Tuning a nanobody against a crab exonuclease domain-containing protein

How does a small binder hold on to a surface that is part helix and part loop, with charged side chains scattered among small nonpolar ones? That was the problem posed by this site on an exonuclease domain-containing protein from Eubrachyura, the true crabs. The binder was a 114-residue nanobody, numbered sequentially rather than by an antibody scheme. Every structure and binding outcome here was computed, and none was measured.

Target sequence: MSSDCSKDPEEGESMKEGMDSEEEEDAEDLGEEEEEDDEMDSDEEAEDPSLKEKIAWVDVETSGLDVDQDTIMEVAVVVTNSLLNVIAESPNLVLKVEDRLITNMKQPYQDQHTKTGLIERCKKSSLSLKAAEDQLLKFLGDHTEKDKTPLAGNSVNADKKKFLVKYLPRVMEHLQDRVVDVKSVKELCKSWYPDEFNSAPIPNESNTQVIERVRESIEELKYYKATLCNAVNVQL

Starting nanobody: QVQLQESGGGLVQAGGSLRLSCAASGSVTNIDKMGWYRQAPGKQREFVAISTLVEIVTAGSVKGRFTISRDNAKNTVYLQMNSLEPEDTAVYYCNVRTLTAKYWGQGTQVTVSA

Folding the sequences together gives this model.
């Protein structure tokens, strides 16, 4: 769906302040195409999709830790259902960043983003923050309802959330004020199941794009869910 | 008390396949989770795959190449390993959890030569 993002209709004139800045299916039959094509792949749509809770997984890469002086460089969103199955993924959005911010970036961030190639990708990008937020809002509107979807991520409930509130305010207004932070579940796993904590999936260091890190966070939470929760015992 | 018997390890060349088995016996009526972990030399033990009564979770590093399956009538869990790479070289451990306890196998060595 996001393959058409090359034509952004809204390009603000400035990407700095003043910018502002946020499961289809079925399982039933209908006339002629009743349907068995719905059941083999997706039992999670056994319920009405409009009532099924979804989770919006968001991650960003920034130019530093100071929300007043630093900016978002890269952002991605993945929507899952409550069972952590992926429903849709946004594009991996790399933002245009002004040369002054790159020059002023503190050394650890400049070294990391040079090594991963993010600085070069930001220099080649023409995507403004406003246009990126417009794309993310359309993506979220296509897959979630306003005020019905919590935010999720790994260590998202701290510095990253400040950047999201400042730079993607319409995305944050769309989402519920609830957070699913994988780090919190990880800490409980460490306390209750230390062997399994020490065996959790290790991030792949060759995965440098934000969308890849979001996928890894979802997989990590699936591991903790399988580790920490018992299976459903409906016959008891 | 559950006893675990692992088998199927060995030496294989890159690109090859192996199938690991782990049979649980003893007090097996309450088994909830069965899974596989591995530990390479000098590294921490890492998750490979878990089968619960309702879902399967597989580590991203082996997704598409390794498949966990389970025969509940025999209380046996399998790990089919295809397209093996030298990085898959490790001791592979079976893990079984009941409602009250967890059990680890003795481990079986898998060695993938380049």
């Amino acid at each position: 769906m996001s393959s058409d993002c090359s034509k952004d209709p809204e390009e603000g004139e400035s990407m700095k302040e003043g910018m502002d800045s946020e499961e289809e299916e079925d399982a039933e039959d209908l006339g002629e195409e009743e349907e068995e094509d719905d059941e083999m792949d997706s039992d999670e749509e056994a319920e009405d999709p409009s009532l099924k809770e979804k989770i919006a997984w968001v991650d960003v890469e920034t130019s530093g830790l100071d929300v007043d002086q630093d900016t978002i460089m890269e952002v991605a969103v993945v929507v899952t259902n409550s069972l952590l199955n992926v429903i849709a993924e946004s594009p991996n959005l790399v933002l245009k960043v002004e040369d002054r911010l790159i020059t002023n970036m503190k050394q650890p961030y400049q070294d990391q983003h040079t090594k991963t190639g993010l600085i070069e990708r930001c220099k080649k990008s023409s995507l403004s923050l406003k246009a990126a937020e417009d794309q993310l809002l359309k993506f979220l509107g296509d897959h979630t309802e306003k005020d019905k979807t919590p935010l999720a991520g790994n260590s998202v409930n701290a510095d990253k959330k400040k950047f999201l509130v400042k730079y993607l305010p319409r995305v944050m207004e769309h989402l519920q004020d609830r957070v699913v932070d994988v780090k919190s579940v990880k800490e409980l796993c460490k306390s209750w199941y230390p062997d399994e904590f020490n065996s959790a999936p290790i991030p792949n260091e060759s995965n440098t794009q934000v969308i890849e890190r979001v996928r890894e966070s979802i997989e990590e939470l699936k591991y903790y869910k399988a580790t920490l929760c018992n299976a459903v015992n409906v016959q008891l | 008390q559950v006893q675990l018997q692992e088998s199927g390890g060995g030496l294989v060349q890159a690109g090859g396949s192996l199938r690991l088995s782990c049979a649980a016996s003893g007090s097996v009526t309450n088994i909830d989770k069965m899974g596989w972990y591995r530990q390479a030399p000098g590294k921490q033990r890492e998750f490979v795959a878990i089968s619960t009564l309702v879902e399967i979770v597989t580590a991203g590093s082996v997704k598409g190449r390794f498949t966990i399956s389970r025969d509940n009538a025999k209380n046996t869990v399998y790990l089919q390993m295809n397209s093996l790479e030298p990085e898959d070289t490790a001791v592979y451990y079976c893990n079984v959890r009941t409602l009250t306890a967890k059990y680890w196998g003795q481990g079986t060595q898998v060695t993938v030569s380049a």

At the start, the nanobody's framework paired its backbone with target S199, CDR1 and CDR2 lay against the helix bearing target A226 and the loop after it, and CDR3 reached target Y193, D195 and E196. Each mutant was made from, and compared with, the best design so far, called the template.

Mutant 1. D32V replaced a CDR1 aspartate that only grazed target N230 and A231. By the model, the mutant was far less likely to bind. No reliable complex emerged, and such light contacts did not explain the loss.

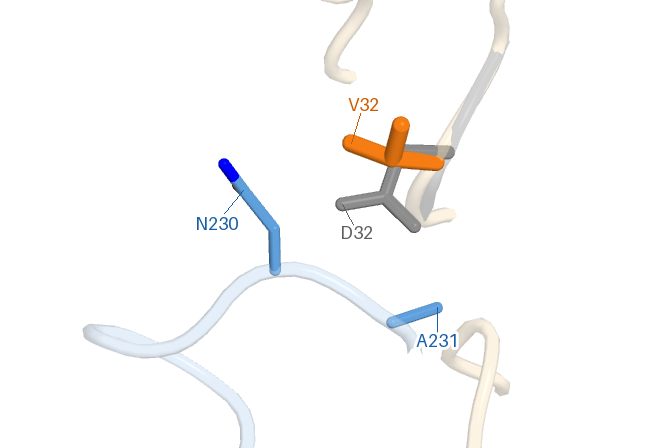
D32V overlaid on the template's pose near target N230 and A231, with the old side chain gray, the new one orange and target residues blue. Here and below, any dashes link polar atoms that lie close in one sampled model; some don't hold up in repeat predictions, and the text doesn't count them.

Mutant 2. K33E/V54L changed a lysine that rested on target A226 and T227 and hydrogen-bonded to the C229 backbone, plus a valine touching target A231. The pair was expected to reduce affinity sharply, and the model could not place the binder with confidence. Glutamate cannot donate lysine's hydrogen bond, a plausible cause, though V54L may have contributed.

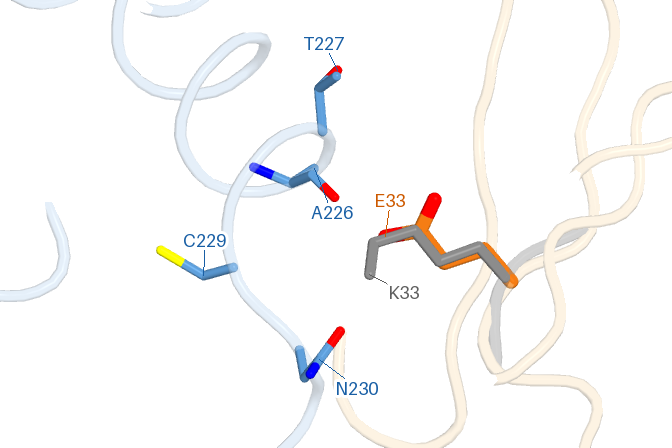
K33E overlaid on the template's pose beside target A226, T227, C229 and N230.

Mutant 3. D32Y put an aromatic ring in place of the aspartate at the edge of target N230 and A231. Predicted binding again became much less likely, with no dependable pose. Since valine and tyrosine both fared badly, the aspartate may have helped shape CDR1.

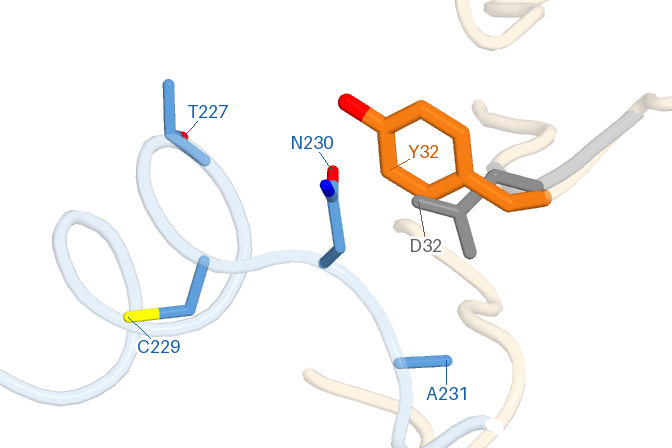
D32Y overlaid on the template's pose near target T227, C229, N230 and A231.

Mutant 4. R97G/K102I removed both an arginine hydrogen-bonded to target Y193 and the T227 backbone and a lysine salt-bridged to target D195 and E196. This was expected to reduce affinity, and the binder's position became uncertain. Stripping positive charge from beside an acidic patch probably hurt, but the two effects could not be separated.

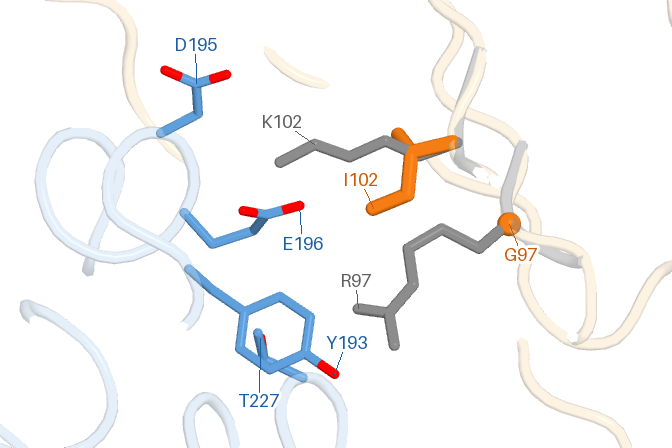
R97G/K102I overlaid on the template's pose with target Y193, D195, E196 and T227.

Mutant 5. I56D swapped a CDR2 isoleucine that had no lasting contact with the target. The model judged this mutant more likely to bind, and it became the template. D56 made no steady contact either, so the effect was presumably indirect. Binder I50 moved from target Y223 to T227, and binder T52 settled on target A226. Binder R97 traded its hydrogen bond to target Y193 for a salt bridge with E196, while binder F47 left target P201.

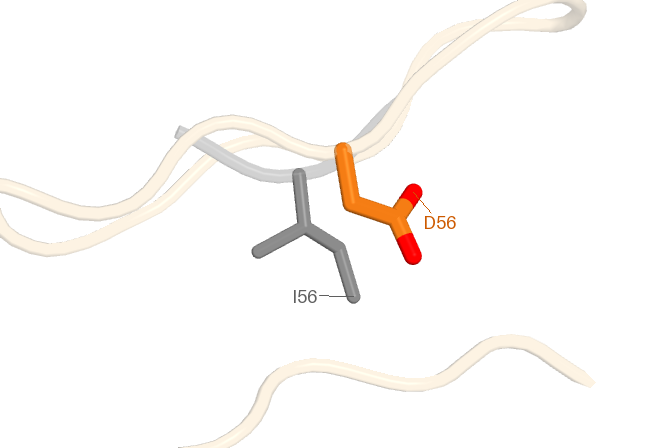
I56D, with no target residue close enough to draw.

Mutant 6. V54E/A59L altered the valine on target A231 and an alanine with no steady partner. Together they were expected to enhance affinity, and both were carried forward. In a shifted pose, E54 kept the A231 contact and added a hydrogen bond to the target's V232 backbone, while L59 reached target P201. A carboxylate suits an exposed backbone amide and leucine suits a proline ring, so either could have helped.

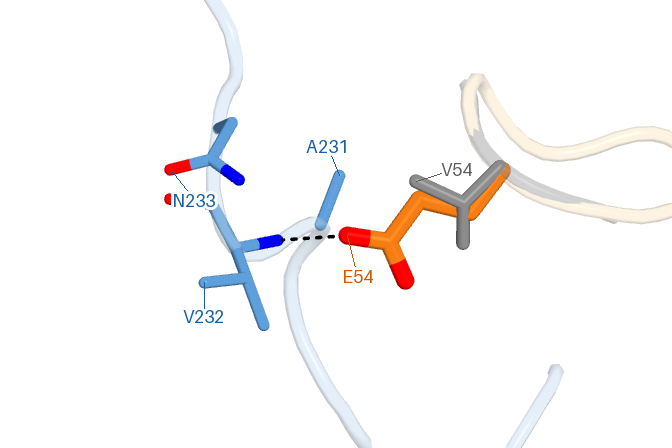
V54E beside target A231, V232 and N233.

Mutant 7. T52S/T58F changed a threonine packed against target A226 and another that brushed target E219. Binding was far less likely, by the model. The pose moved, S52 lost its hold on A226, and F58 still only brushed E219. Binder K33 also lost a hydrogen bond to the A226 backbone. New contacts from binder V57 and L99, to target K222 and V234 respectively, did not compensate. The missing methyl at position 52 may have mattered, as may the bulk at 58.

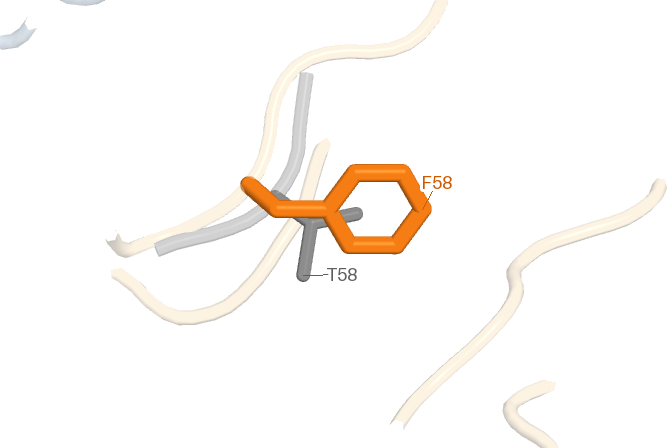
T58F, with no target residue within drawing distance.

Mutant 8. E55Q neutralized a glutamate salt-bridged to target K225. This single mutation was expected to enhance affinity and joined the template. As the pose shifted, Q55 hydrogen-bonded to target N85 and the L83 backbone, and binder V57 packed against target K222. An amide can donate hydrogen bonds as well as accept them, which probably suited this loop better than a carboxylate did.

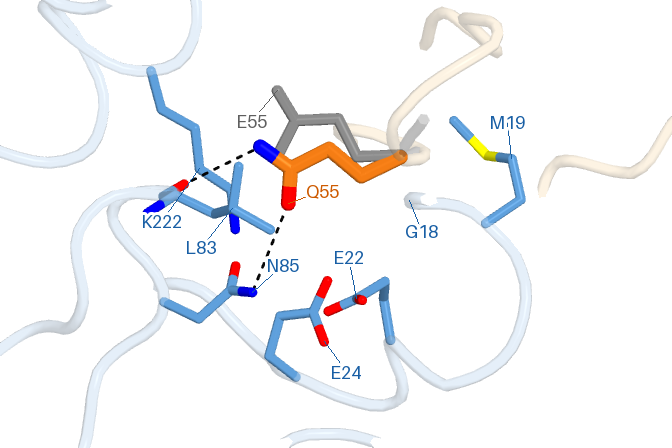
E55Q, with the old binder overlaid on the new pose, among target residues including L83, N85 and K222.

Mutant 9. N30S/R97Q/L99Y replaced the arginine bonded to the target's T227 backbone and two residues without steady contacts. The result was more likely to bind, by the model, and became the template. The pose shifted again, with S30 still free, Q97 only skimming T227, and Y99 lying against target L236. A ring reaching that nonpolar side chain was an appealing explanation, though no mutant isolated it.

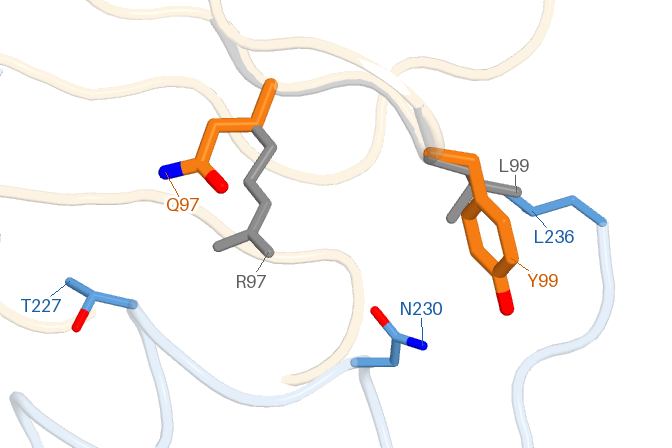
R97Q and L99Y, with the old binder overlaid on the new pose, near target T227, N230 and L236.

Mutant 10. Q97L/K102W exchanged the glutamine skimming target T227 and the lysine paired with target E196. A large reduction in affinity was expected. In the altered pose, L97 just grazed target N230, W102 made only glancing contact with E196 and T227, and binder K33 and I50 stopped packing against T227. Nonpolar side chains seemed a poor trade for the salt bridge.

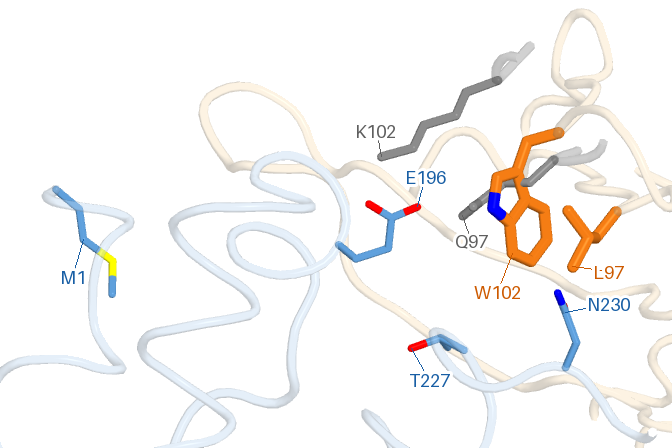
Q97L/K102W near target E196, T227 and N230.

Mutant 11. S30T added a methyl group to a serine with no regular target partner. Expected affinity was essentially unchanged, so the template stayed. T30 found no partner either, although the pose moved and binder E54 lost a contact with target L83.

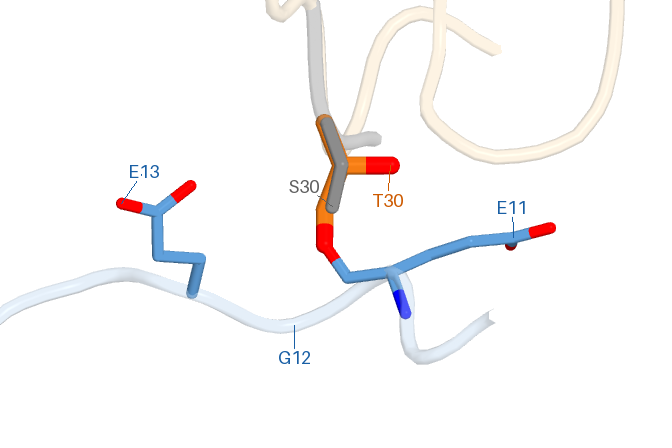
S30T, with the old binder overlaid on the new pose, near target E11, G12 and E13.

Mutant 12. S30Y/L53F/K102H changed that same serine, a leucine now resting on target V234, and the lysine bridging to target E196. The model found binding much less likely and offered no trustworthy pose. Mostly neutral histidine would be a weak partner for E196, but either of the other new rings could also have interfered.

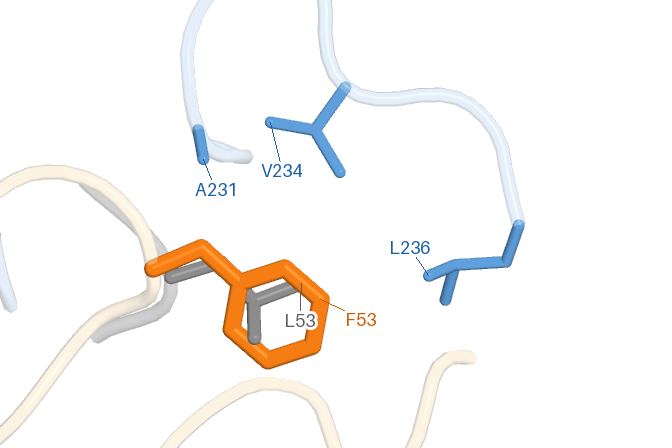
L53F overlaid on the template's pose beside target A231, V234 and L236.

Mutant 13. L53I moved the branch point of the leucine on target V234. The mutant was about as likely to bind as the template, by the model, and was not adopted. In a shifted pose, I53 left V234 and merely brushed target A231, and binder E54 lost target L83. Neither contact appeared essential.

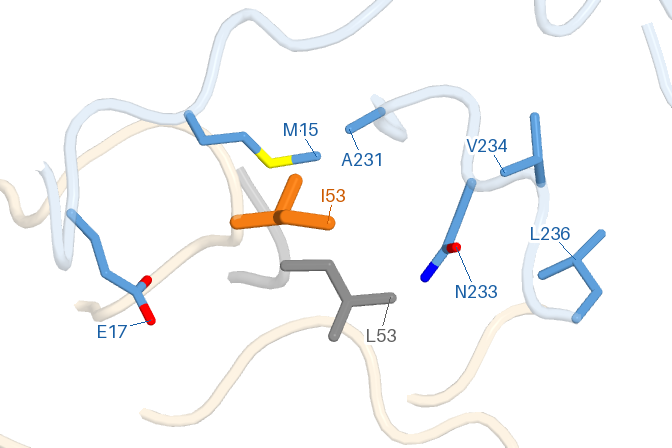
L53I among target residues including A231, V234 and L236.

Mutant 14. S30P/T52D replaced the free serine and the threonine against target A226. These mutations were expected to reduce affinity greatly, and no convincing complex formed. A charge pressed against alanine could be costly, and proline might have distorted CDR1.

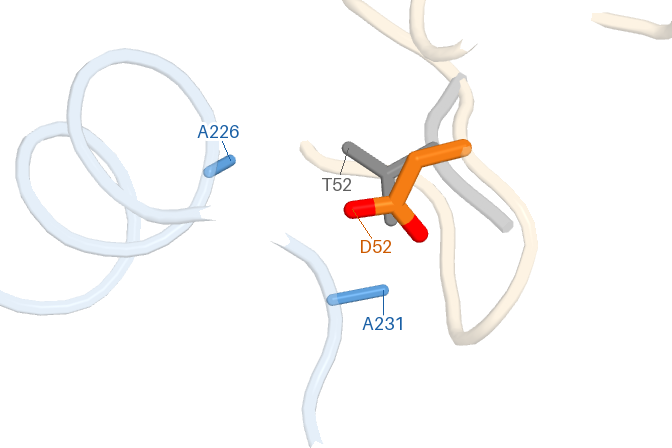
T52D overlaid on the template's pose near target A226 and A231.

Mutant 15. D32S/Q55E/L59Y changed the aspartate near target N230 and A231, the glutamine bonded to target L83 and N85, and the leucine on target P201. By the model, binding became far less likely. The pose shifted, E55 returned to target K225, Y59 stayed on P201, and S32 grazed N230. Binder K33 swapped packing on target T227 for a bond to its backbone, while binder E54 and V57 lost target L83 and K222, respectively. Mutants 1, 3 and 8 made positions 32 and 55 the likeliest causes.

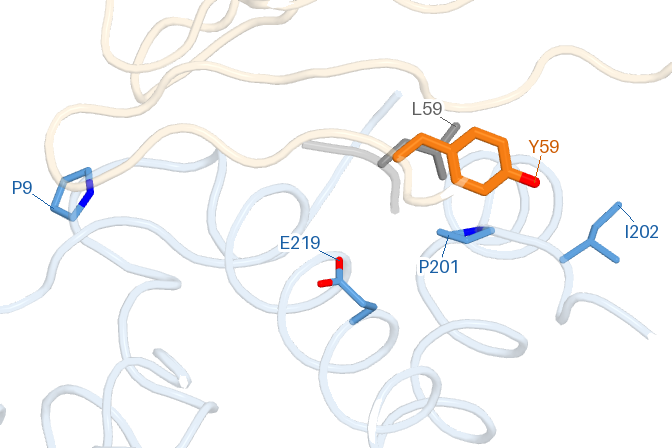
L59Y near target P9, P201, I202 and E219.

The best design was mutant 9, carrying N30S/V54E/E55Q/I56D/A59L/R97Q/L99Y. It had a confidently modelled interface and was predicted to be far more likely to bind than the starting nanobody.

Final sequence: QVQLQESGGGLVQAGGSLRLSCAASGSVTSIDKMGWYRQAPGKQREFVAISTLEQDVTLGSVKGRFTISRDNAKNTVYLQMNSLEPEDTAVYYCNVQTYTAKYWGQGTQVTVSA

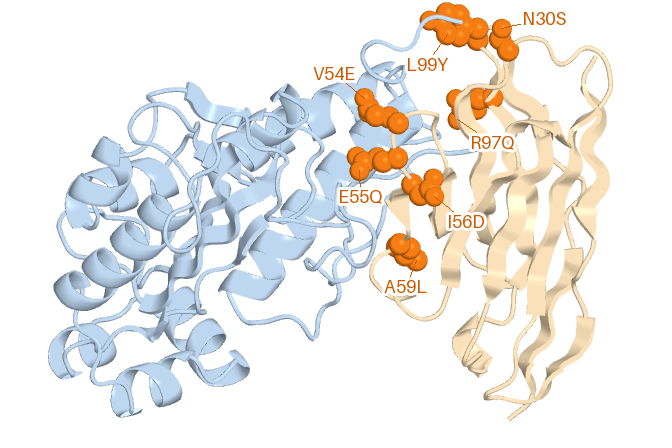
The final complex, with the target pale blue, the binder pale orange and side chains that differ from the start as orange spheres.

The predictions favored a binder that covered target A226 and T227 with K33 and the compact I50, T52 and V57, while framework R45 and F47 hydrogen-bonded through their backbones to target S199. Around that core, they favored an amide at binder position 55 for target L83 and N85, and a lysine at 102 for target E196. The best design also set binder E54 against target A231 and K225, L59 against P201, and Y99 against L236, though these arrived in combinations. Aspartate was preferred at binder positions 32 and 56 despite little or no contact, while 30 accepted serine or threonine and 53 leucine or isoleucine. The clearest things to avoid were valine or tyrosine at 32 and glutamate at 55. Replacing K33, T52 or K102 also looked risky, although each was only changed alongside other mutations.